# Shaping a nanobody against a Bacteroidales PIN domain

A phenylalanine juts from a helix of this target, a PIN domain-containing protein from Bacteroidales, into a greasy patch bordered by lysines and glutamates. That patch is where our 114-residue nanobody is modelled to sit. Every structure and outcome here comes from computer prediction, with nothing measured at the bench.

Target sequence: MIKILLDTNIILDIALKREPHFENSAEIFKLIEKYAIEAYISATSVNDIYYIARKEKGNEAARAFITGLVGFVTIAGISRQTVMNALQSEIADFEDALQNYAAIETDCDYIITRNKSDFRHADIIVLTPTEFIASVNDILKA

Starting nanobody, numbered sequentially along the chain: DVQLQESGGGLVQAGGSLRLSCAASGSLFYMDEMGWWRQAPGKEREFVARIDVLADTELADSVKGRFTISIDSAENTLALQMNRLKPEDTAVYYCFAESSEDYWGQGTQVTVSS

Modelled complex:
């Protein structure tokens, strides 16, 4: 069973129909459903998604979107250990460090992000949407 | 991949109401847009209504004020409430969803008698 953590921006591509990224992000979700891939987002991503969606479309729309989202992905929790590991990480952005260690603690195989440089020192394999889409058959064989 | 199945069509008198529903076999969550198109006999398929996952909606001018589109993300269903129906609303109504591909339902007949 392949486990992946999706960077917050992959979700926002869907919510906000952000071109040109929407198509690849939608394809990732199609593949998750087709192959029963276990997809995660960090608990901190939920708050970010709510704030941005609420600002764009209001409280009701934001809540409806998150309701649909959590029916599709699983939430990777943030514990004391996650925070302590993130504080000691070489990953420059603290939120990205939290996502990295949430993924590790959940035993995710990959982090999917459009910005690999944000995870330069990550302790887990990082793929762009394009890389994941191109590699999914090989990944499923492993 | 995603299969769409419409229901709720039928025969109704002018001024009446119908509610169409569209059940999806896959998640609607990652669709760019979802909606309803219709096709009257001998005519091309025409746009009726669309909605996205943040509930932004658009309706054709001919149905504004009479039709309402909604999505239930938890139930993974799309609905079209049709009020004050007119004979010119008679058509096969198709559920539609778009992402990298277009998905269409098989259609449901709506007939509005005068």
């Amino acid at each position: 069973m392949i486990k992946i953590l999706l960077d917050t921006n992959i979700i926002l591509d869907i919510a906000l129909k952000r071109e040109p990224h929407f198509e690849n992000s939608a394809e990732i979700f199609k593949l998750i459903e087709k192959y029963a891939i276990e997809a995660y987002i960090s608990a901190t991503s939920v708050n970010d998604i709510y704030y941005i969606a609420r600002k764009e479309k209001g409280n009701e729309a934001a809540r409806a979107f998150i309701t649909g989202l959590v029916g599709f992905v699983t939430i990777a929790g943030i514990s004391r250990q996650t925070v302590m590991n993130a504080l000691q990480s070489e990953i420059a952005d603290f939120e990205d460090a939290l996502q990295n260690y949430a993924a590790i603690e959940t035993d995710c195989d990959y982090i999917i992000t459009r910005n690999k440089s944000d995870f330069r020192h990550a302790d887990i394999i990082v793929l762009t949407p394009t890389e994941f889409i191109a590699s999914v058959n090989d990944i499923l064989k492993a | 991949d995603v299969q769409l199945q419409e229901s709720g069509g039928g025969l109704v008198q002018a001024g009446g109401s119908l509610r169409l529903s569209c059940a999806a076999s896959g998640s609607l969550f990652y669709m760019d847009e979802m909606g309803w198109w219709r096709q009257a006999p001998g005519k091309e398929r025409e746009f009726v209504a669309r909605i996205d996952v943040l509930a932004d909606t658009e309706l054709a001018d001919s149905v504004k004020g009479r039709f309402t589109i909604s999505i239930d993300s938890a139930e993974n269903t799309l609905a079209l409430q049709m009020n004050r129906l007119k004979p010119e609303d008679t058509a096969v109504y198709y559920c539609f969803a778009e992402s990298s591909e277009d998905y269409w339902g098989q259609g449901t007949q709506v007939t509005v008698s005068s």

Both chains have a Phe29, and the two touch at the outset. The binder's CDR1 covers the patch, CDR2 lies around target Phe65 and Lys57, and CDR3 reaches target Lys30. Each variant is compared with the template, meaning the best design so far.

## CDR1 and the hydrophobic patch

Histidine in place of binder Tyr30 is expected to hurt. The tyrosine rests against target Ala26, Phe29, Lys30 and Phe72 and hydrogen-bonds to target Glu33. The variant cannot be placed reliably, but a smaller, more polar ring probably covers this surface less well.

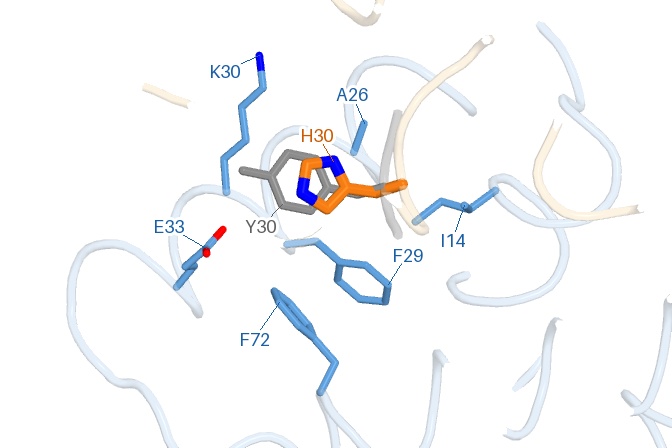
Histidine (orange) in place of binder Tyr30 (gray), with target residues in blue, including Phe29, Lys30 and Glu33. Dashes in these pictures mark polar contacts in a single prediction; the text counts only contacts that most of the models share.

Threonine in place of binder Tyr30 is also expected to hurt. Its position on the target is uncertain. Threonine keeps a hydroxyl, but seems too short to span the packing surface and reach target Glu33.

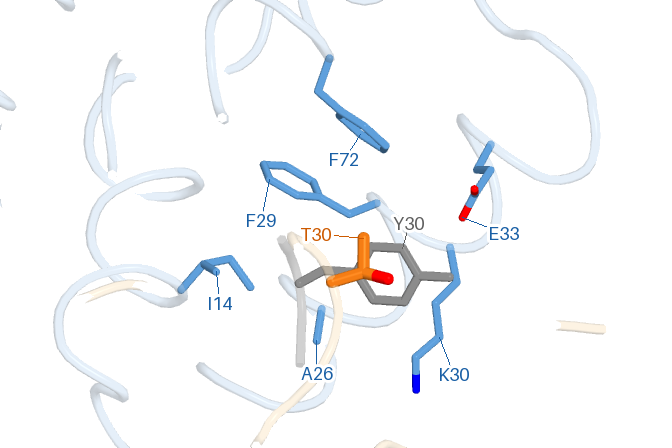
Threonine in place of binder Tyr30, near target Ala26, Phe29 and Glu33.

With tyrosine in place of binder Phe29, predicted binding suffers. The phenylalanine nestles among target Ile14, Phe29, Phe65, Gly68 and Leu69. No dependable pose emerges, though the added hydroxyl would plausibly be buried without a good hydrogen-bond partner.

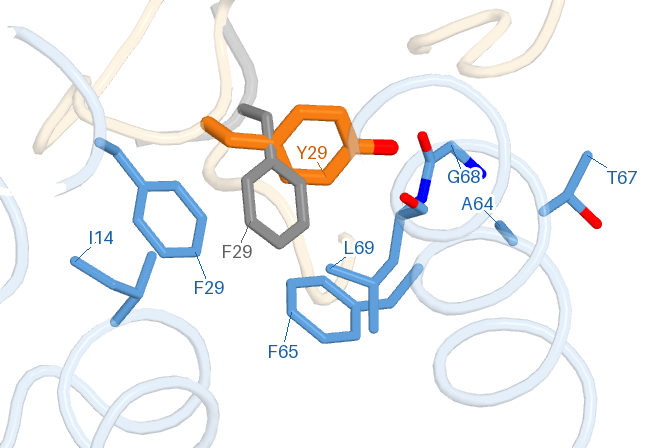
Tyrosine in place of binder Phe29, among target Ile14, Phe29, Phe65 and Leu69.

## The flanking CDR3 and CDR2 loops

Phenylalanine in place of binder Tyr103 is expected to make little difference. This CDR3 tyrosine only grazes target Lys30, and phenylalanine makes no lasting contact, so there appears to be little to lose. The starting design remains the template.

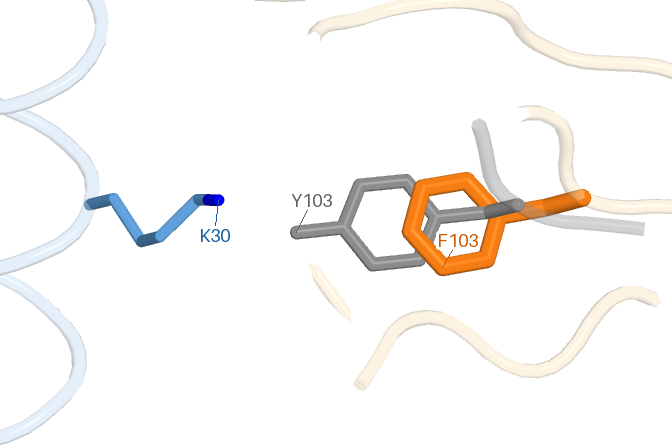
Phenylalanine in place of binder Tyr103, beside target Lys30.

Methionine in place of binder Leu54 is expected to help. It keeps leucine's contacts with target Ala15, Lys57, Ala61 and Phe65 and adds target Ala53. The longer, unbranched chain probably reaches further between the helices. Met54 joins the template.

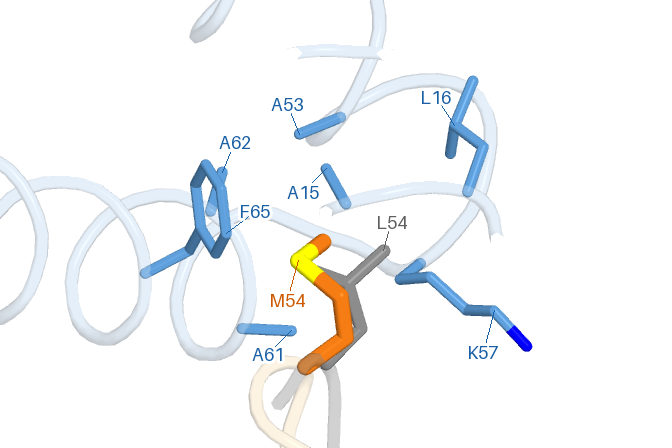
Methionine in place of binder Leu54, among target Ala15, Ala53, Lys57 and Phe65.

## Around target Phe29 and Lys57

Tryptophan in place of binder Tyr30 should leave binding about level. It touches the same target residues and retains the hydrogen bond to target Glu33. Taken with histidine and threonine, this suggests a need for a large aromatic ring bearing a hydrogen-bond donor. The template keeps tyrosine.

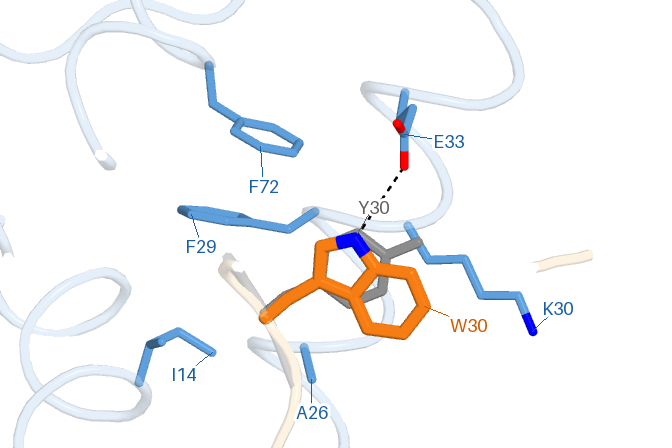
Tryptophan in place of binder Tyr30, against target Phe29, Lys30, Glu33 and Phe72.

Little change is expected from threonine in place of binder Asp56. A salt bridge to target Lys57 becomes a hydrogen bond, while binder Phe29 picks up target Phe72 and binder Glu33 pairs with target Lys17. A neutral polar partner seems adequate here, but Asp56 stays.

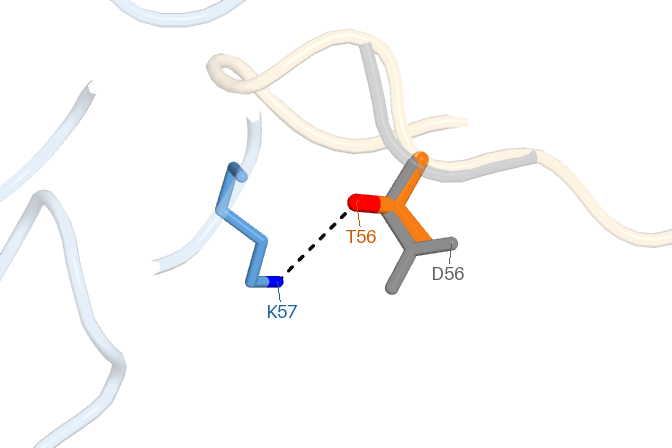
Threonine in place of binder Asp56, facing target Lys57.

Glutamine in place of binder Phe29 is expected to hurt badly, and the complex no longer settles convincingly. The likely cost is trading a nonpolar ring for an amide that needs water or polar partners, both scarce between target Phe65 and Leu69.

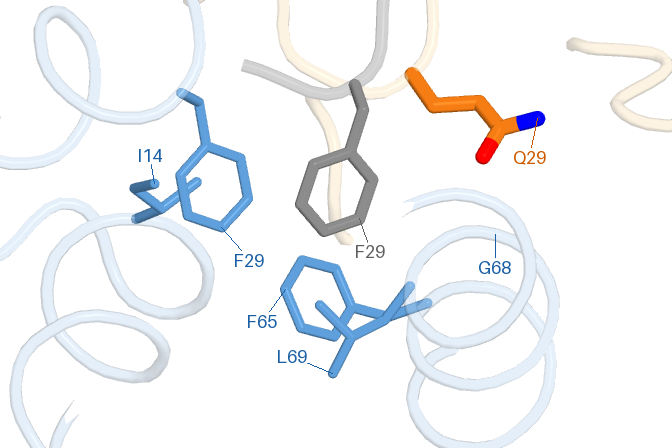
Glutamine in place of binder Phe29, near target Phe29, Phe65 and Leu69.

A large loss is expected from glutamate in place of binder Tyr30. There is no trustworthy pose to inspect. Presumably the aromatic packing goes, and a negative charge now faces target Glu33, which had accepted the tyrosine's hydrogen bond.

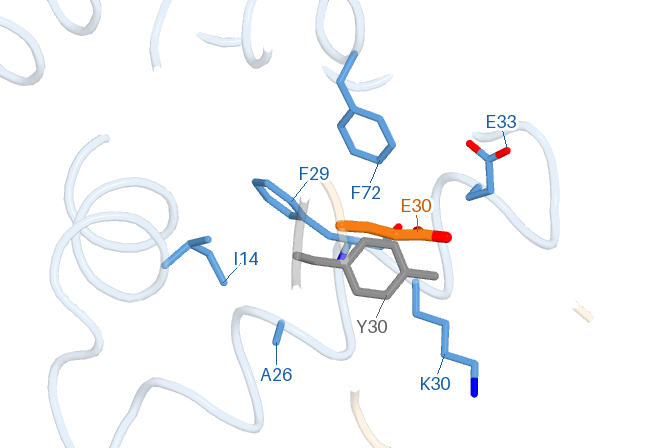
Glutamate in place of binder Tyr30, near target Lys30 and Glu33.

Serine in place of binder Phe29 is likewise expected to hurt severely, leaving the binder's placement unresolved. Small and polar, it would probably leave the hollow by target Ile14, Phe65 and Leu69 unfilled. None of these substitutions is kept.

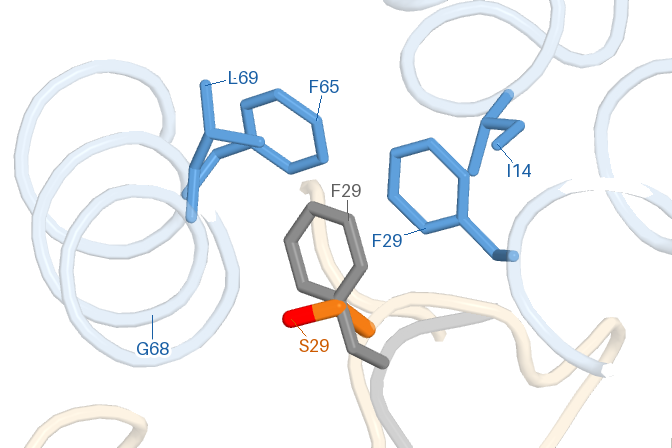
Serine in place of binder Phe29, with target Ile14, Phe65 and Leu69.

## The helix from target Phe22 to Glu33

Arginine in place of binder Ser99 is expected to help. Serine has no consistent target contact, whereas arginine lies along target Phe22, Glu23 and Ala26 and forms salt bridges with target Glu23 and Glu27. These apparently outweigh the nearby positive charge of target Lys30. Binder Phe29 also gains target Phe72, and binder Glu33 pairs with target Lys17. Arg99 is carried forward.

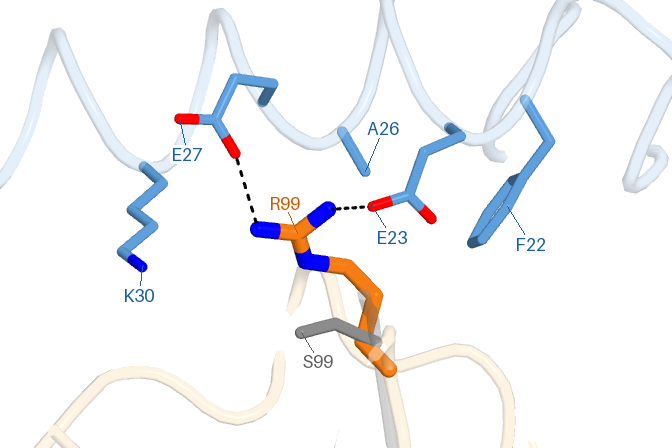
Arginine in place of binder Ser99, with target Phe22, Glu23, Glu27 and Lys30.

On this template, glutamate in place of binder Tyr30 is again expected to hurt greatly. The pose is once more unreliable, so Arg99's salt bridges seem unable to make up for losing the tyrosine's packing and its bond to target Glu33.

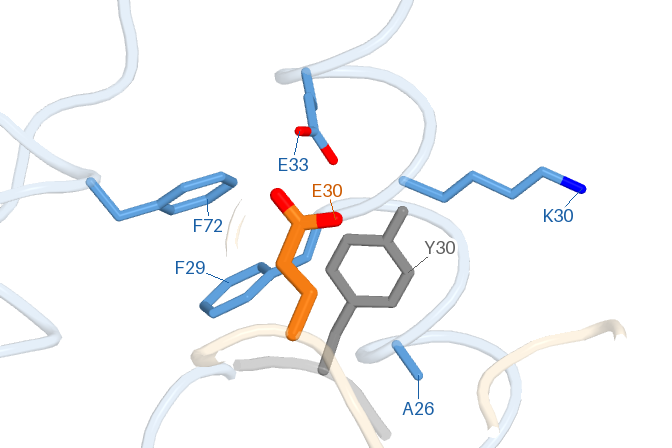
Glutamate in place of binder Tyr30, with target Phe29, Glu33 and Phe72.

## Around target Ala53 and Lys17

Leucine in place of binder Met54, a reversal of the earlier substitution, is expected to hurt. It still touches target Ala15, Lys57 and Phe65 but loses target Ala53. That supports the idea that reach matters here, and methionine stays.

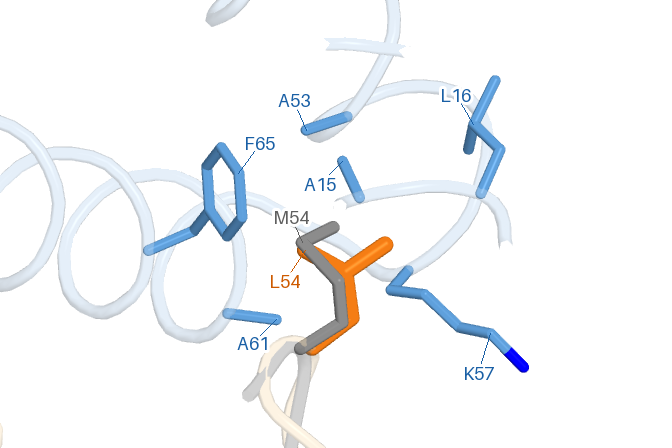
Leucine in place of binder Met54, near target Ala15, Ala53 and Phe65.

Arginine in place of binder Asp32 is expected to help a great deal. Aspartate has a salt bridge and a backbone hydrogen bond to target Lys17. Arginine gives these up for salt bridges with target Glu19 and Glu23, while still leaning on target Phe22. Elsewhere, binder Phe29 slips off target Ile14.

The long, positive side chain probably suits this acidic edge better, especially as binder Asp52 already offers target Lys17 a partner. Arg32 enters the template.

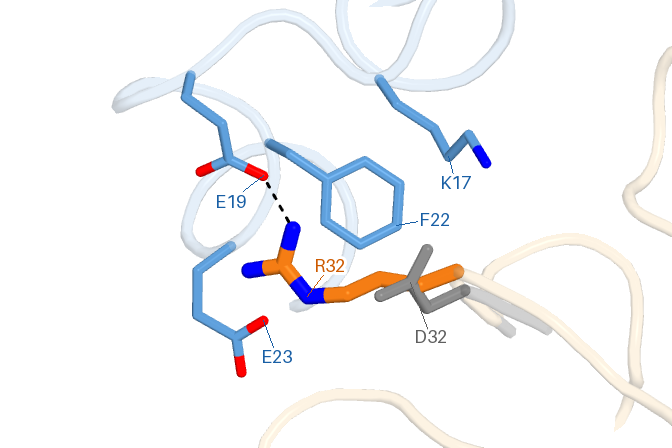
Arginine in place of binder Asp32, among target Lys17, Glu19, Phe22 and Glu23.

## Along the helix from target Glu60 to Phe72

Alanine in place of binder Ser27 is expected to hurt sharply, and the variant has no convincing pose. Serine touches target Phe72 and makes a backbone hydrogen bond to target Glu33. Alanine could in principle do both, so the contacts do not explain the loss. Perhaps the hydroxyl helps shape CDR1; serine stays.

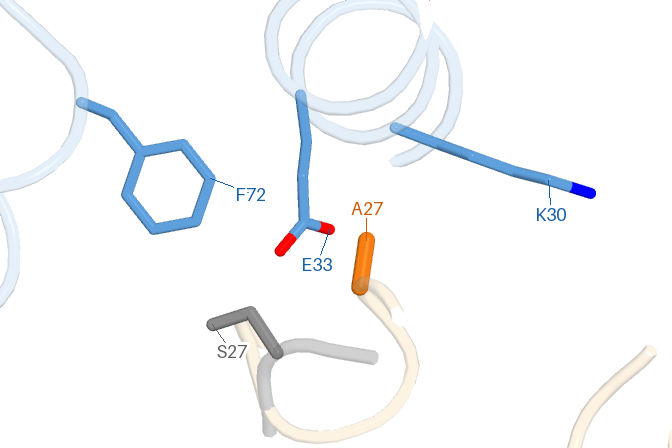
Alanine in place of binder Ser27, with the variant laid onto the earlier design's pose beside target Lys30, Glu33 and Phe72.

A gain is expected from leucine in place of binder Ala55. Alanine makes no sustained contact, but leucine reaches target Glu60, Ala61 and Ala64, and binder Met54 regains target Ala61. The two small alanines likely leave room for a larger nonpolar group to lie against the helix. Leu55 is kept.

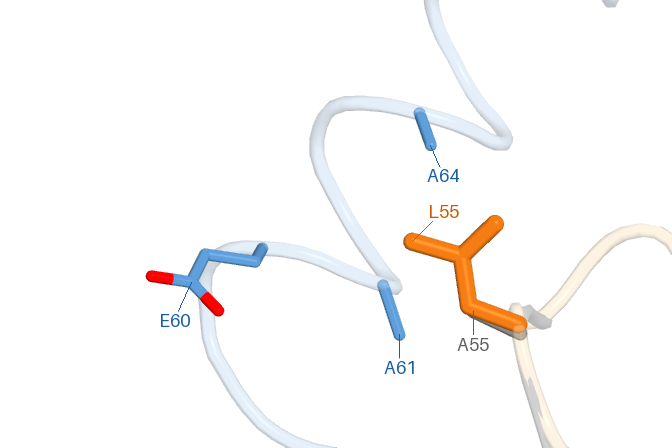
Leucine in place of binder Ala55, against target Glu60, Ala61 and Ala64.

Leucine in place of binder Phe29 is expected to help. Both residues touch target Phe29, Phe65, Gly68, Leu69 and Phe72. Meanwhile, binder Arg99 picks up target Phe22 and binder Tyr30 lets go of target Phe72. These contacts do not clearly account for the gain. Leucine may simply fit more comfortably while remaining wholly nonpolar, unlike tyrosine, glutamine and serine. It joins the template.

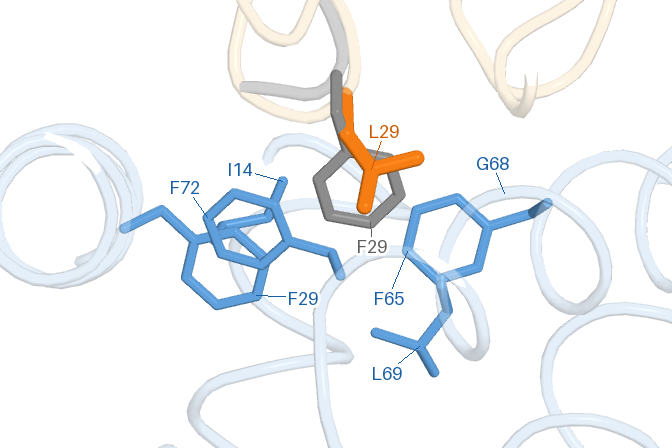
Leucine in place of binder Phe29, among target Phe29, Phe65, Leu69 and Phe72.

## The assembled interface

The best design carries Leu29, Arg32, Met54, Leu55 and Arg99. It is predicted to bind far better than the starting nanobody, with a confidently modelled interface in which binder Arg32 also makes a backbone hydrogen bond to target Lys17.

Final sequence: DVQLQESGGGLVQAGGSLRLSCAASGSLLYMREMGWWRQAPGKEREFVARIDVMLDTELADSVKGRFTISIDSAENTLALQMNRLKPEDTAVYYCFAERSEDYWGQGTQVTVSS

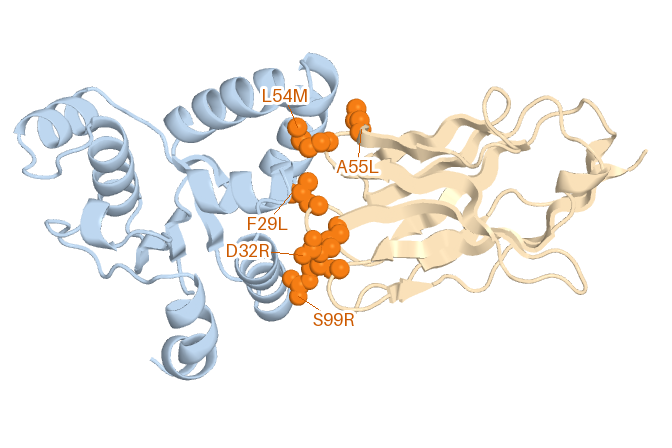
The final complex, with the target in pale blue, the binder in pale orange and side chains that differ from the start as orange spheres.

## What this target wants

At the center, the predictions favor a nonpolar side chain at binder position 29, with leucine the best of those tried against target Phe29, Phe65 and Leu69. Binder position 30 does best with tyrosine or tryptophan, which can pack broadly and hydrogen-bond to target Glu33.

Around that core, they favor arginines at binder positions 32 and 99 to meet target Glu19, Glu23 and Glu27. In CDR2, they prefer methionine at 54, reaching target Ala53, and leucine at 55, covering target Ala61 and Ala64. Binder positions 56 and 103 each tolerate the one modest substitution tried.

The predictions argue against polar groups at binder position 29, smaller or acidic side chains at 30, and alanine in place of Ser27.